Substitutions in a minibinder against a Streptomyces DUF6461 protein

The target is a DUF6461 domain-containing protein from Streptomyces, or possibly one domain of it.

Target sequence: MPDLLGEGFSLAFVRSLPVDDLLVRYGCAPDSLQRMTLADAREEALDDEEGVMICAGRSGDWSFALQHWGVRILEEGVVQKVSAGTTAVVLISTASAPAFMYVRDGSEICGFDPGLPHLRYGTDPDRFSAEMARAGLPTDGSPAGPGVVSAMLRFAGDTFGLSLSQSSVLRDELLIGTVPEHD

Starting minibinder, 67 residues: SFFLVYIWKETKKGGYPMFYLLKYPIEDPEDSITPEELEEIVEELVEEFEEEFGDDGKTNVLVKKVN

In silico complex, binder last:
């Protein structure tokens, strides 16, 4: 995962939703969708003058959407559209502001910064307290230990069965879409 | 209550993508901060962010109220 995802990424898993629907909900222009490997997509993005590239694929019953060097998923209305009629798990991995969100049909059920896991928001902010504690995310105000992003990813994997195979992401064709910068 | 304020920008310098994201927790234990006061706090944080990382491109803000 580290080499593939690098520094600063956002990842959204959406249950039982086709990848093309996910990208359109995310804000990608429908005519921008292309199948290519991640390596080819990144080479084309360097030549692209406009837009934000979002990469999508499957993981079990979930579709995932990946963005490097951005958090478009946090923009107004995006997570609501992405999660409509289903469940979304959002994982943001940065050094300065990692974040977790669990959203169902546009309702933010539980969210937190894994570096401040006792400061939870949402309509049911304590819903995953036991799962968080088992993964090393203290829920009682105790200081978070080192490796909070790893703990967040472990929490998500154990709680929701989420995973990404590095070989699958690197070798498989993904669906690539572009979100216009000035929409 | 508590607020989590996220401020970020996504831009390109010389064709290279640049991404800056910061988070600011704001304590309000007496629930005394008005929406107008919160907006003023956020505006000051944005100004500081832009002094550090530049005002080219869009600076984005998201505010979450912690229950």
């Amino acid at each position: 995962m580290p080499d593939l995802l690098g520094e600063g990424f956002s990842l959204a898993f959406v249950r039982s939703l086709p990848v093309d629907d996910l990208l359109v909900r995310y804000g990608c222009a429908p005519d921008s969708l292309q199948r290519m490997t991640l390596a080819d997509a990144r080479e084309e993005a360097l030549d692209d003058e406009e837009g934000v590239m979002i990469c999508a694929g499957r993981s079990g019953d979930w579709s995932f959407a990946l963005q490097h060097w951005g958090v478009r998923i946090l923009e107004e209305g995006v997570v609501q559209k992405v999660s409509a009629g289903t469940t979304a798990v959002v994982l943001i991995s940065t050094a300065s502001a990692p974040a977790f969100m669990y959203v169902r049909d546009g309702s933010e059920i539980c969210g937190f910064d894994p570096g401040l896991p006792h400061l939870r928001y949402g309509t049911d902010p304590d819903r995953f307290s036991a799962e968080m504690a088992r993964a090393g995310l203290p829920t009682d105000g105790s200081p978070a230990g080192p490796g909070v992003v790893s703990a967040m990813l472990r929490f998500a994997g154990d709680t929701f069965g989420l995973s990404l195979s590095q070989s699958s992401v690197l070798r498989d064709e993904l669906l690539i879409g572009t979100v216009p910068e000035h929409d | 209550s508590f607020f989590l304020v996220y401020i970020w920008k996504e831009t390109k310098k010389g064709g290279y993508p640049m991404f800056y994201l910061l988070k600011y927790p704001i304590e309000d234990p007496e629930d005394s901060i008005t929406p107008e006061e919160l907006e003023e706090i956020v505006e000051e944080l944005v100004e500081e962010f832009e002094e550090e990382f530049g005002d080219d491109g869009k600076t984005n803000v998201l505010v979450k109220k912690v229950n």

All structures and effects on binding described here are computed predictions, not measurements.

Trial 1 makes two substitutions in the binder, E10Q and F19W, and the variant scores below the starting design. Originally, E10 on the first strand hydrogen-bonds to the backbone of target V71, while F19 on the second strand rests against target W69, G70 and V71. The variant cannot be placed reliably on the target. Either the lost charge or the larger ring could be responsible, and the start remains the working design.

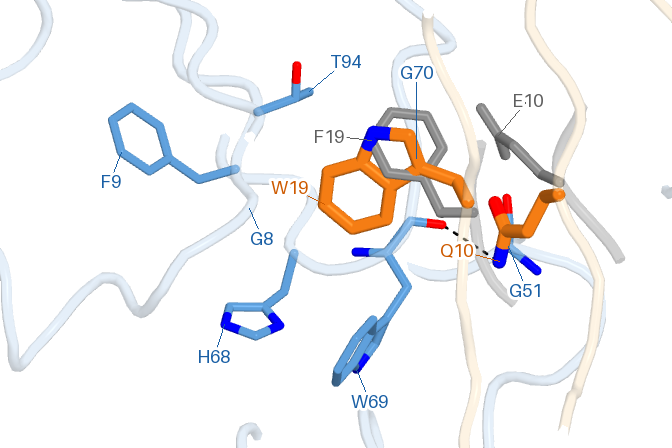
E10Q and F19W near target W69, G70 and T94, with old side chains in gray, new ones in orange and target residues in blue. The close-ups each come from a single predicted structure, whose polar contacts are dashed; some don't hold up in repeat predictions, and the text doesn't count them.

Trial 2 tries V66M, and predicted affinity falls sharply. V66, on the binder's third strand, lies against target L119. With methionine there, the prediction finds no dependable binding position. Both side chains are hydrophobic, so shape may be what matters: valine is compact and favors strands, whereas methionine is long and flexible. V66 stays.

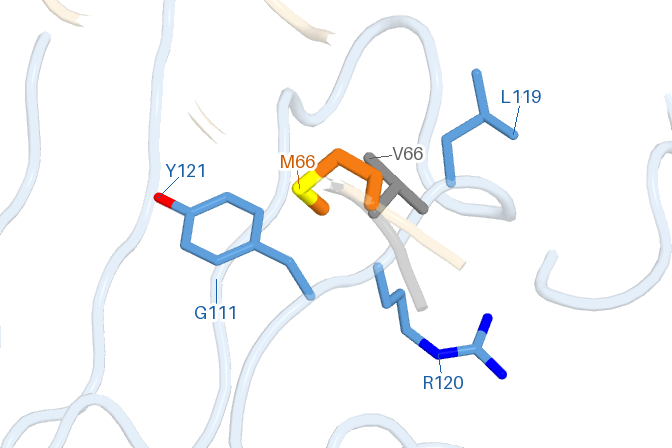
V66M, laid onto the earlier design's pose, with target L119, R120 and Y121.

In trial 3, W8V gives a much poorer predicted binder. W8 sits on the binder's first strand and covers target V71 and L74, a hydrophobic patch where a loop meets a helix. The valine variant has no reliable placement. Such a small side chain probably cannot span the patch as the broad indole ring does, and tryptophan is retained.

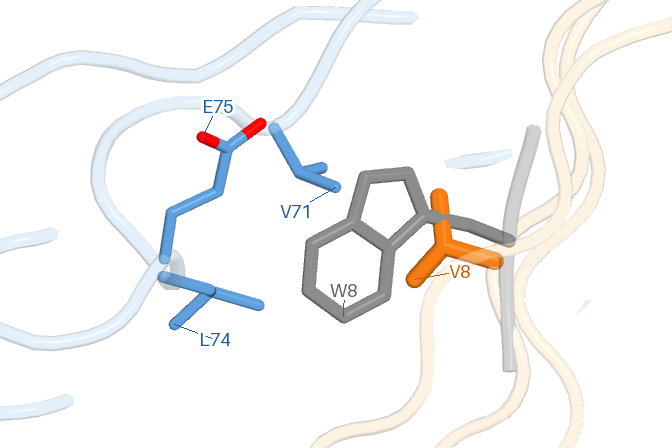
W8V beside target V71, L74 and E75.

Trial 4 introduces L62P, which comes out level in the prediction. L62, on the binder's third strand, leans on target L74, while the proline makes no consistent contact. Elsewhere, binder W8 reaches target E75, and binder E10 moves away from that like charge and hydrogen-bonds to the backbone of target R72. These gains may offset the loss, or the leucine may contribute little. The working design keeps L62.

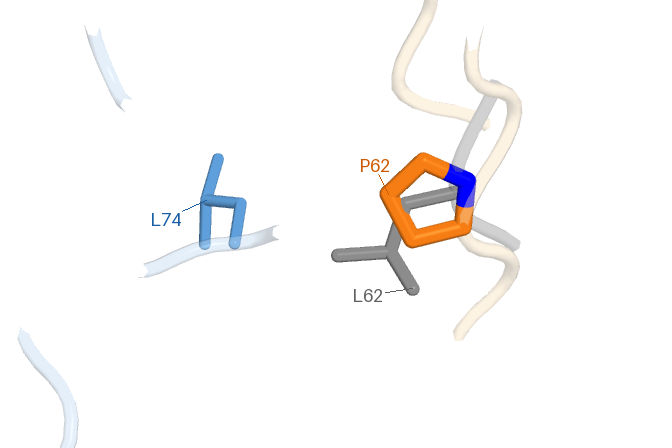
L62P beside target L74.

Trial 5 tests W8Y, and the substitution is predicted to be harmful. Once more, replacing the tryptophan that lies over target V71 and L74 leaves the binder's position uncertain. Tyrosine is aromatic, but it has a smaller ring and a polar hydroxyl. It costs less than valine does, which suggests that this patch favors a large nonpolar surface. W8 stays.

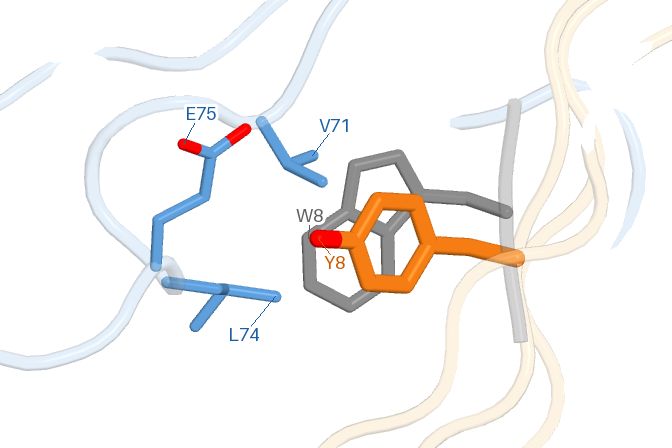
W8Y with target V71, L74 and E75.

With P17I, trial 6 scores about the same as the working design. Proline and isoleucine at this second-strand position both rest against target W69, so one nonpolar contact seems simply to replace another. Binder W8 also meets target E75, and binder K12 hydrogen-bonds to the backbone of target G51, without a clear benefit. The substitution is not carried forward.

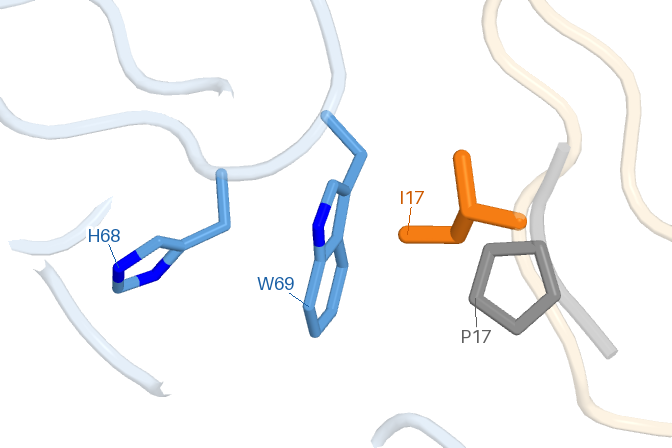
P17I next to target H68 and W69.

Trial 7 makes F2Y, which is predicted to be harmless. Near the start of the binder's first strand, either ring lies against target L119, and the added hydroxyl appears to matter little. New contacts from binder W8 to target E75 and from binder K12 to target E49 bring no overall gain. F2 remains.

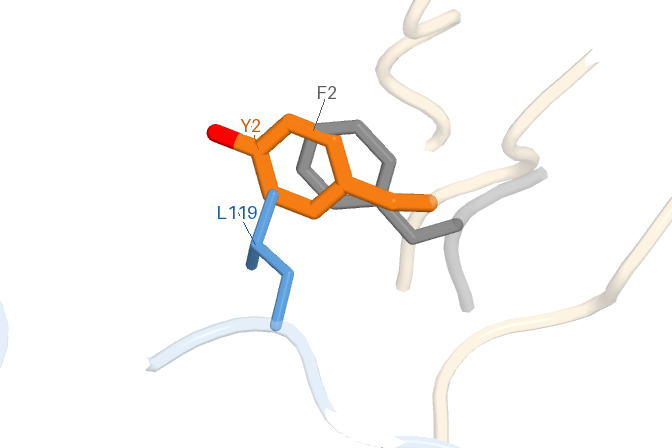
F2Y beside target L119.

In trial 8, F19E lowers predicted affinity. The glutamate touches target W69, G70 and V71 just as the phenylalanine does, and binder W8 gains contact with target E75. The likely problem is chemical: a carboxylate held against a largely nonpolar surface gives up water without finding a compensating partner. The variant is set aside.

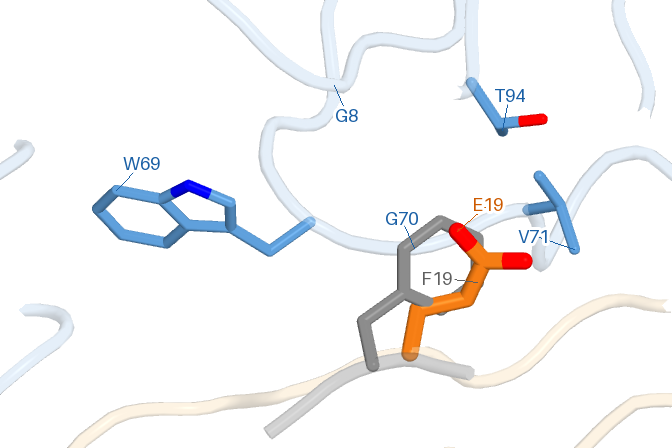
F19E among target W69, G70, V71 and T94.

Trial 9 tries F19L and scores above the working design. Leucine keeps the contacts with target W69, G70 and V71, and binder W8 again reaches target E75. That extra contact also appears in neutral and poorer variants, so it is unlikely to explain the gain. More plausibly, leucine preserves the hydrophobic surface while fitting this loop better than a rigid ring. F19L enters the working design.

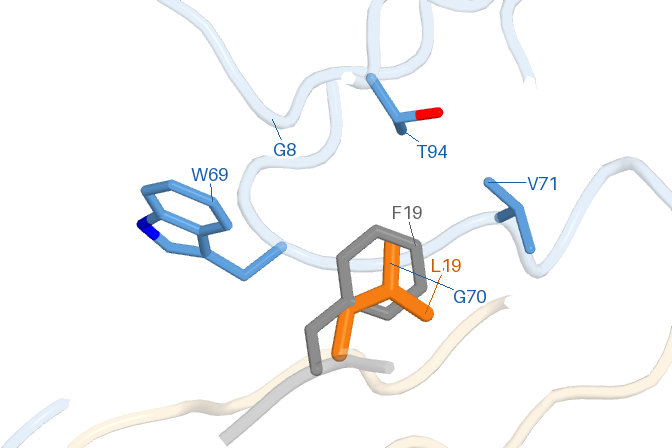
F19L among target W69, G70, V71 and T94.

Trial 10 combines M18R with L19H and comes out far behind in the prediction. Binder M18 only grazes target W69, and arginine there makes no lasting contact. Histidine at position 19 keeps target W69 but loses G70 and V71. Binder E10 also loses a hydrogen bond to target Q67, although binder K23 gains contact with target A97. A polar ring may suit position 19 poorly, but the effects of the two substitutions cannot be separated. Neither is kept.

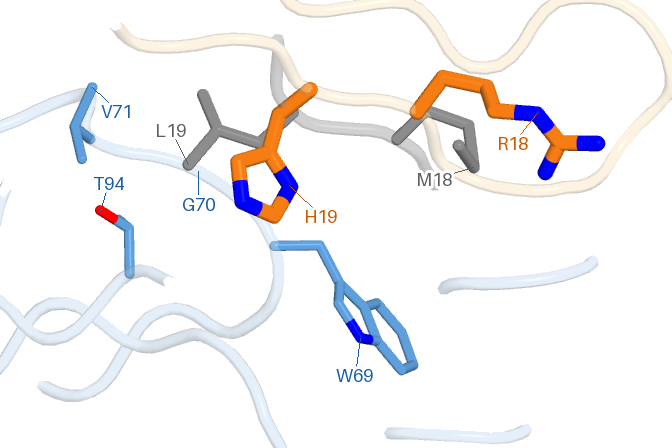
L19H and M18R with target W69, G70, V71 and T94.

In trial 11, P25V produces a much better predicted binder. In the working design, P25 on the second strand has no consistent target contact, and valine only brushes target L116 and L119, hardly enough to explain so large a gain. Farther away, binder E10 forms a salt bridge with target R72, and binder K12 hydrogen-bonds to the backbone of target G51. Valine restores the backbone NH that proline lacks and favors strands, so it may help the whole sheet sit better. P25V is carried forward.

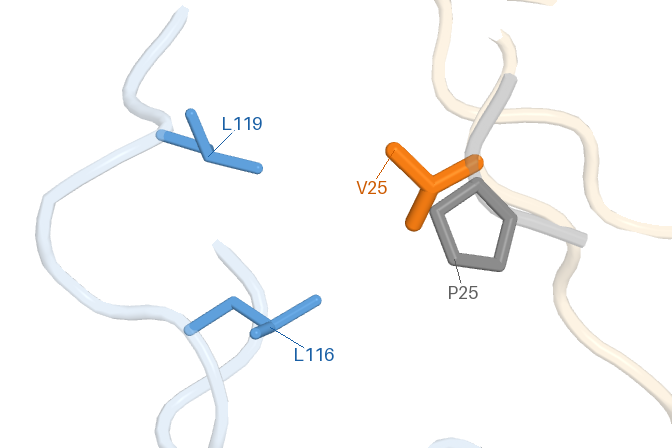
P25V near target L116 and L119.

Trial 12 pairs L21Q with K58R, and predicted affinity is essentially unchanged. Binder L21, on the second strand, touches target T94 and A97 and has a backbone hydrogen bond with target S96. Glutamine keeps the packing but trades that bond for one to T94. In a binder loop, K58 only skims target E75, whereas arginine forms a salt bridge with it and hydrogen-bonds to target H182. Gains and losses may cancel, or the new polar bonds may barely repay the cost of displacing water. The working design is unchanged.

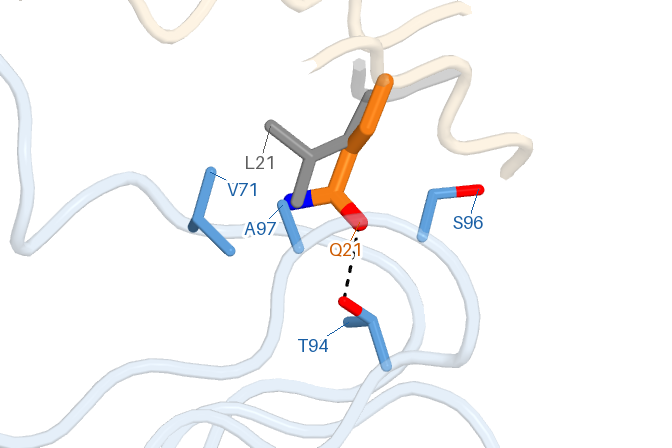
L21Q with target V71, T94, S96 and A97.

Trial 13 makes L21I and K23L together, and predicted affinity rises. Isoleucine preserves the contacts with target T94 and A97 and the backbone bond with S96. Farther along the same strand, leucine at position 23 still lies against target D113 but gives up the lysine's salt bridge, which therefore seems dispensable. Binder L4 gains contact with target L119. This trial alone cannot assign the credit, and both substitutions join the working design.

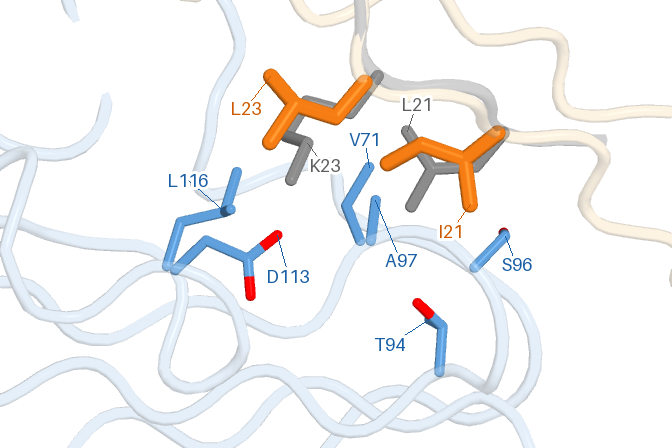
L21I and K23L with target T94, S96, A97, D113 and L116.

Trial 14 tests L19V, which scores far below the working design. Valine still touches target W69, G70 and V71, and adds contact with T94 and a backbone hydrogen bond with A95. Binder residues 17, 20 and 21 gain contacts too. On the first strand, however, binder Y6 loses target A97, W8 loses target E75, and E10 loses its bond to target Q67. The shorter side chain may draw the second strand inward at the first strand's expense. L19 is retained.

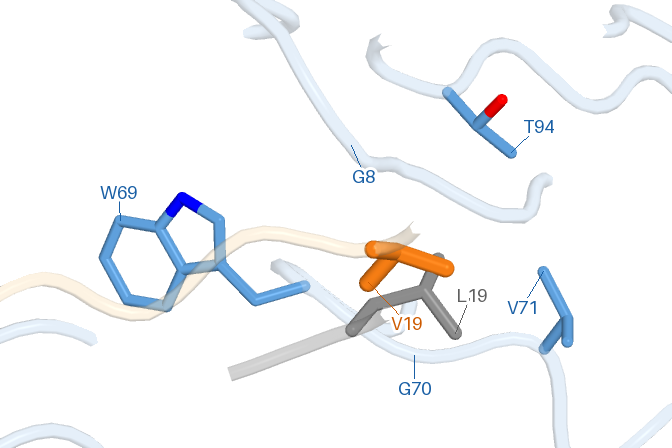
L19V among target W69, G70, V71 and T94.

Trial 15 makes I21L, restoring the original residue, and comes out behind in the prediction. Leucine keeps target T94 and the bond with S96, but its packing moves from target A97 to L74, and it adds a backbone hydrogen bond with A97. The binder shifts: its F2 and L4 leave target L119, its Y6 leaves target A97, and F2 and Y6 meet target Y121 instead. Because L23 is unchanged, this trial isolates a benefit of isoleucine in this background, perhaps because its branching near the backbone holds the strand in place. I21 stays.

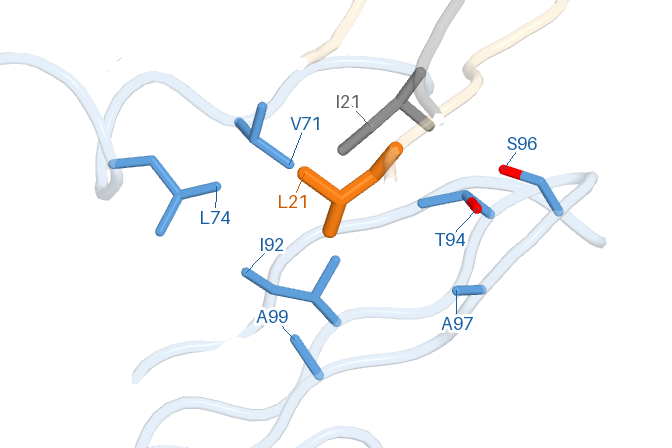
I21L with target L74, T94, S96 and A97.

In trial 16, P17K scores on a par with the working design. The lysine gives up proline's contact with target W69 and instead lies along target D47, hydrogen-bonding to its backbone. Binder E10 loses its bonds to target Q67 and the R72 backbone, and binder Y16 leaves target L46. As with isoleucine earlier, position 17 appears tolerant, and the proline is left in place.

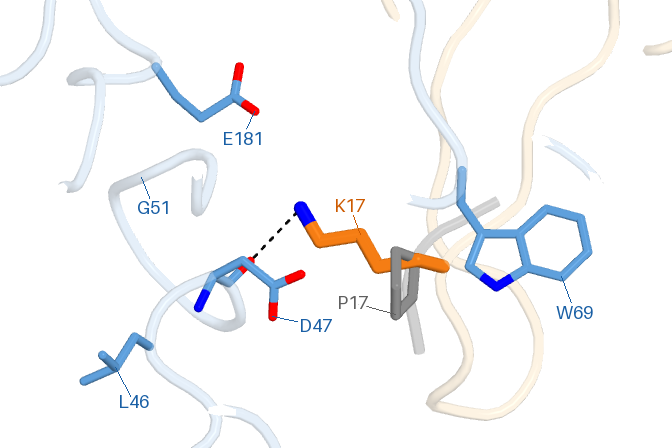
P17K near target L46, D47 and W69.

The best design overall is the one from trial 13, carrying F19L, L21I, K23L and P25V. It scores far above the start, and its interface is predicted with confidence.

Final sequence: SFFLVYIWKETKKGGYPMLYILLYVIEDPEDSITPEELEEIVEELVEEFEEEFGDDGKTNVLVKKVN

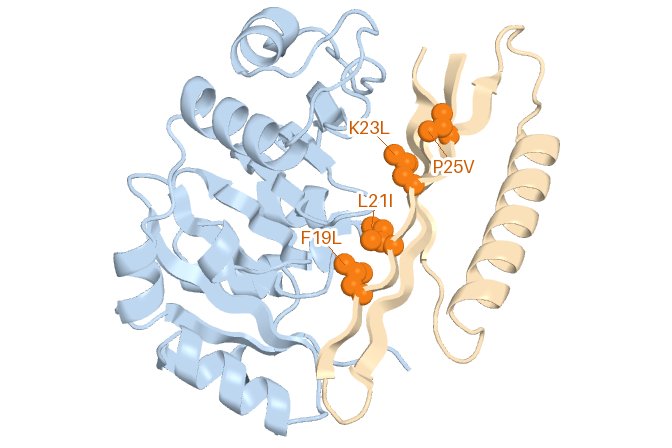
The final complex, with the target in pale blue, the binder in pale orange and the side chains that differ from the start as orange spheres.

For this target, the predictions favor a sheet that presents well-fitted hydrophobic side chains. Binder position 8 does best with tryptophan over target V71 and L74, and position 19 with leucine against target W69, G70 and V71. Position 21 prefers isoleucine beside target T94 and A97, with its backbone bonded to S96. Position 66 prefers valine to methionine at target L119, which binder F2 and L4 also touch. At position 25, valine is strongly favored over proline, possibly for its effect on the strand.

Polar contacts surround this core: binder E10 bonds to target Q67 and the V71 and R72 backbone, binder K12 to the backbone of target D48 and G51, and binder K64 pairs with target E108. None of these residues is tested alone. Binder positions 2, 17 and 62 tolerate the substitutions tried, and position 23 can do without its salt bridge.

The predictions argue against shrinking W8, lengthening V66, or placing an acidic or shorter side chain at position 19. They also caution against judging a substitution by the contacts it adds, since new contacts often bring no predicted gain when others are lost across the sheet.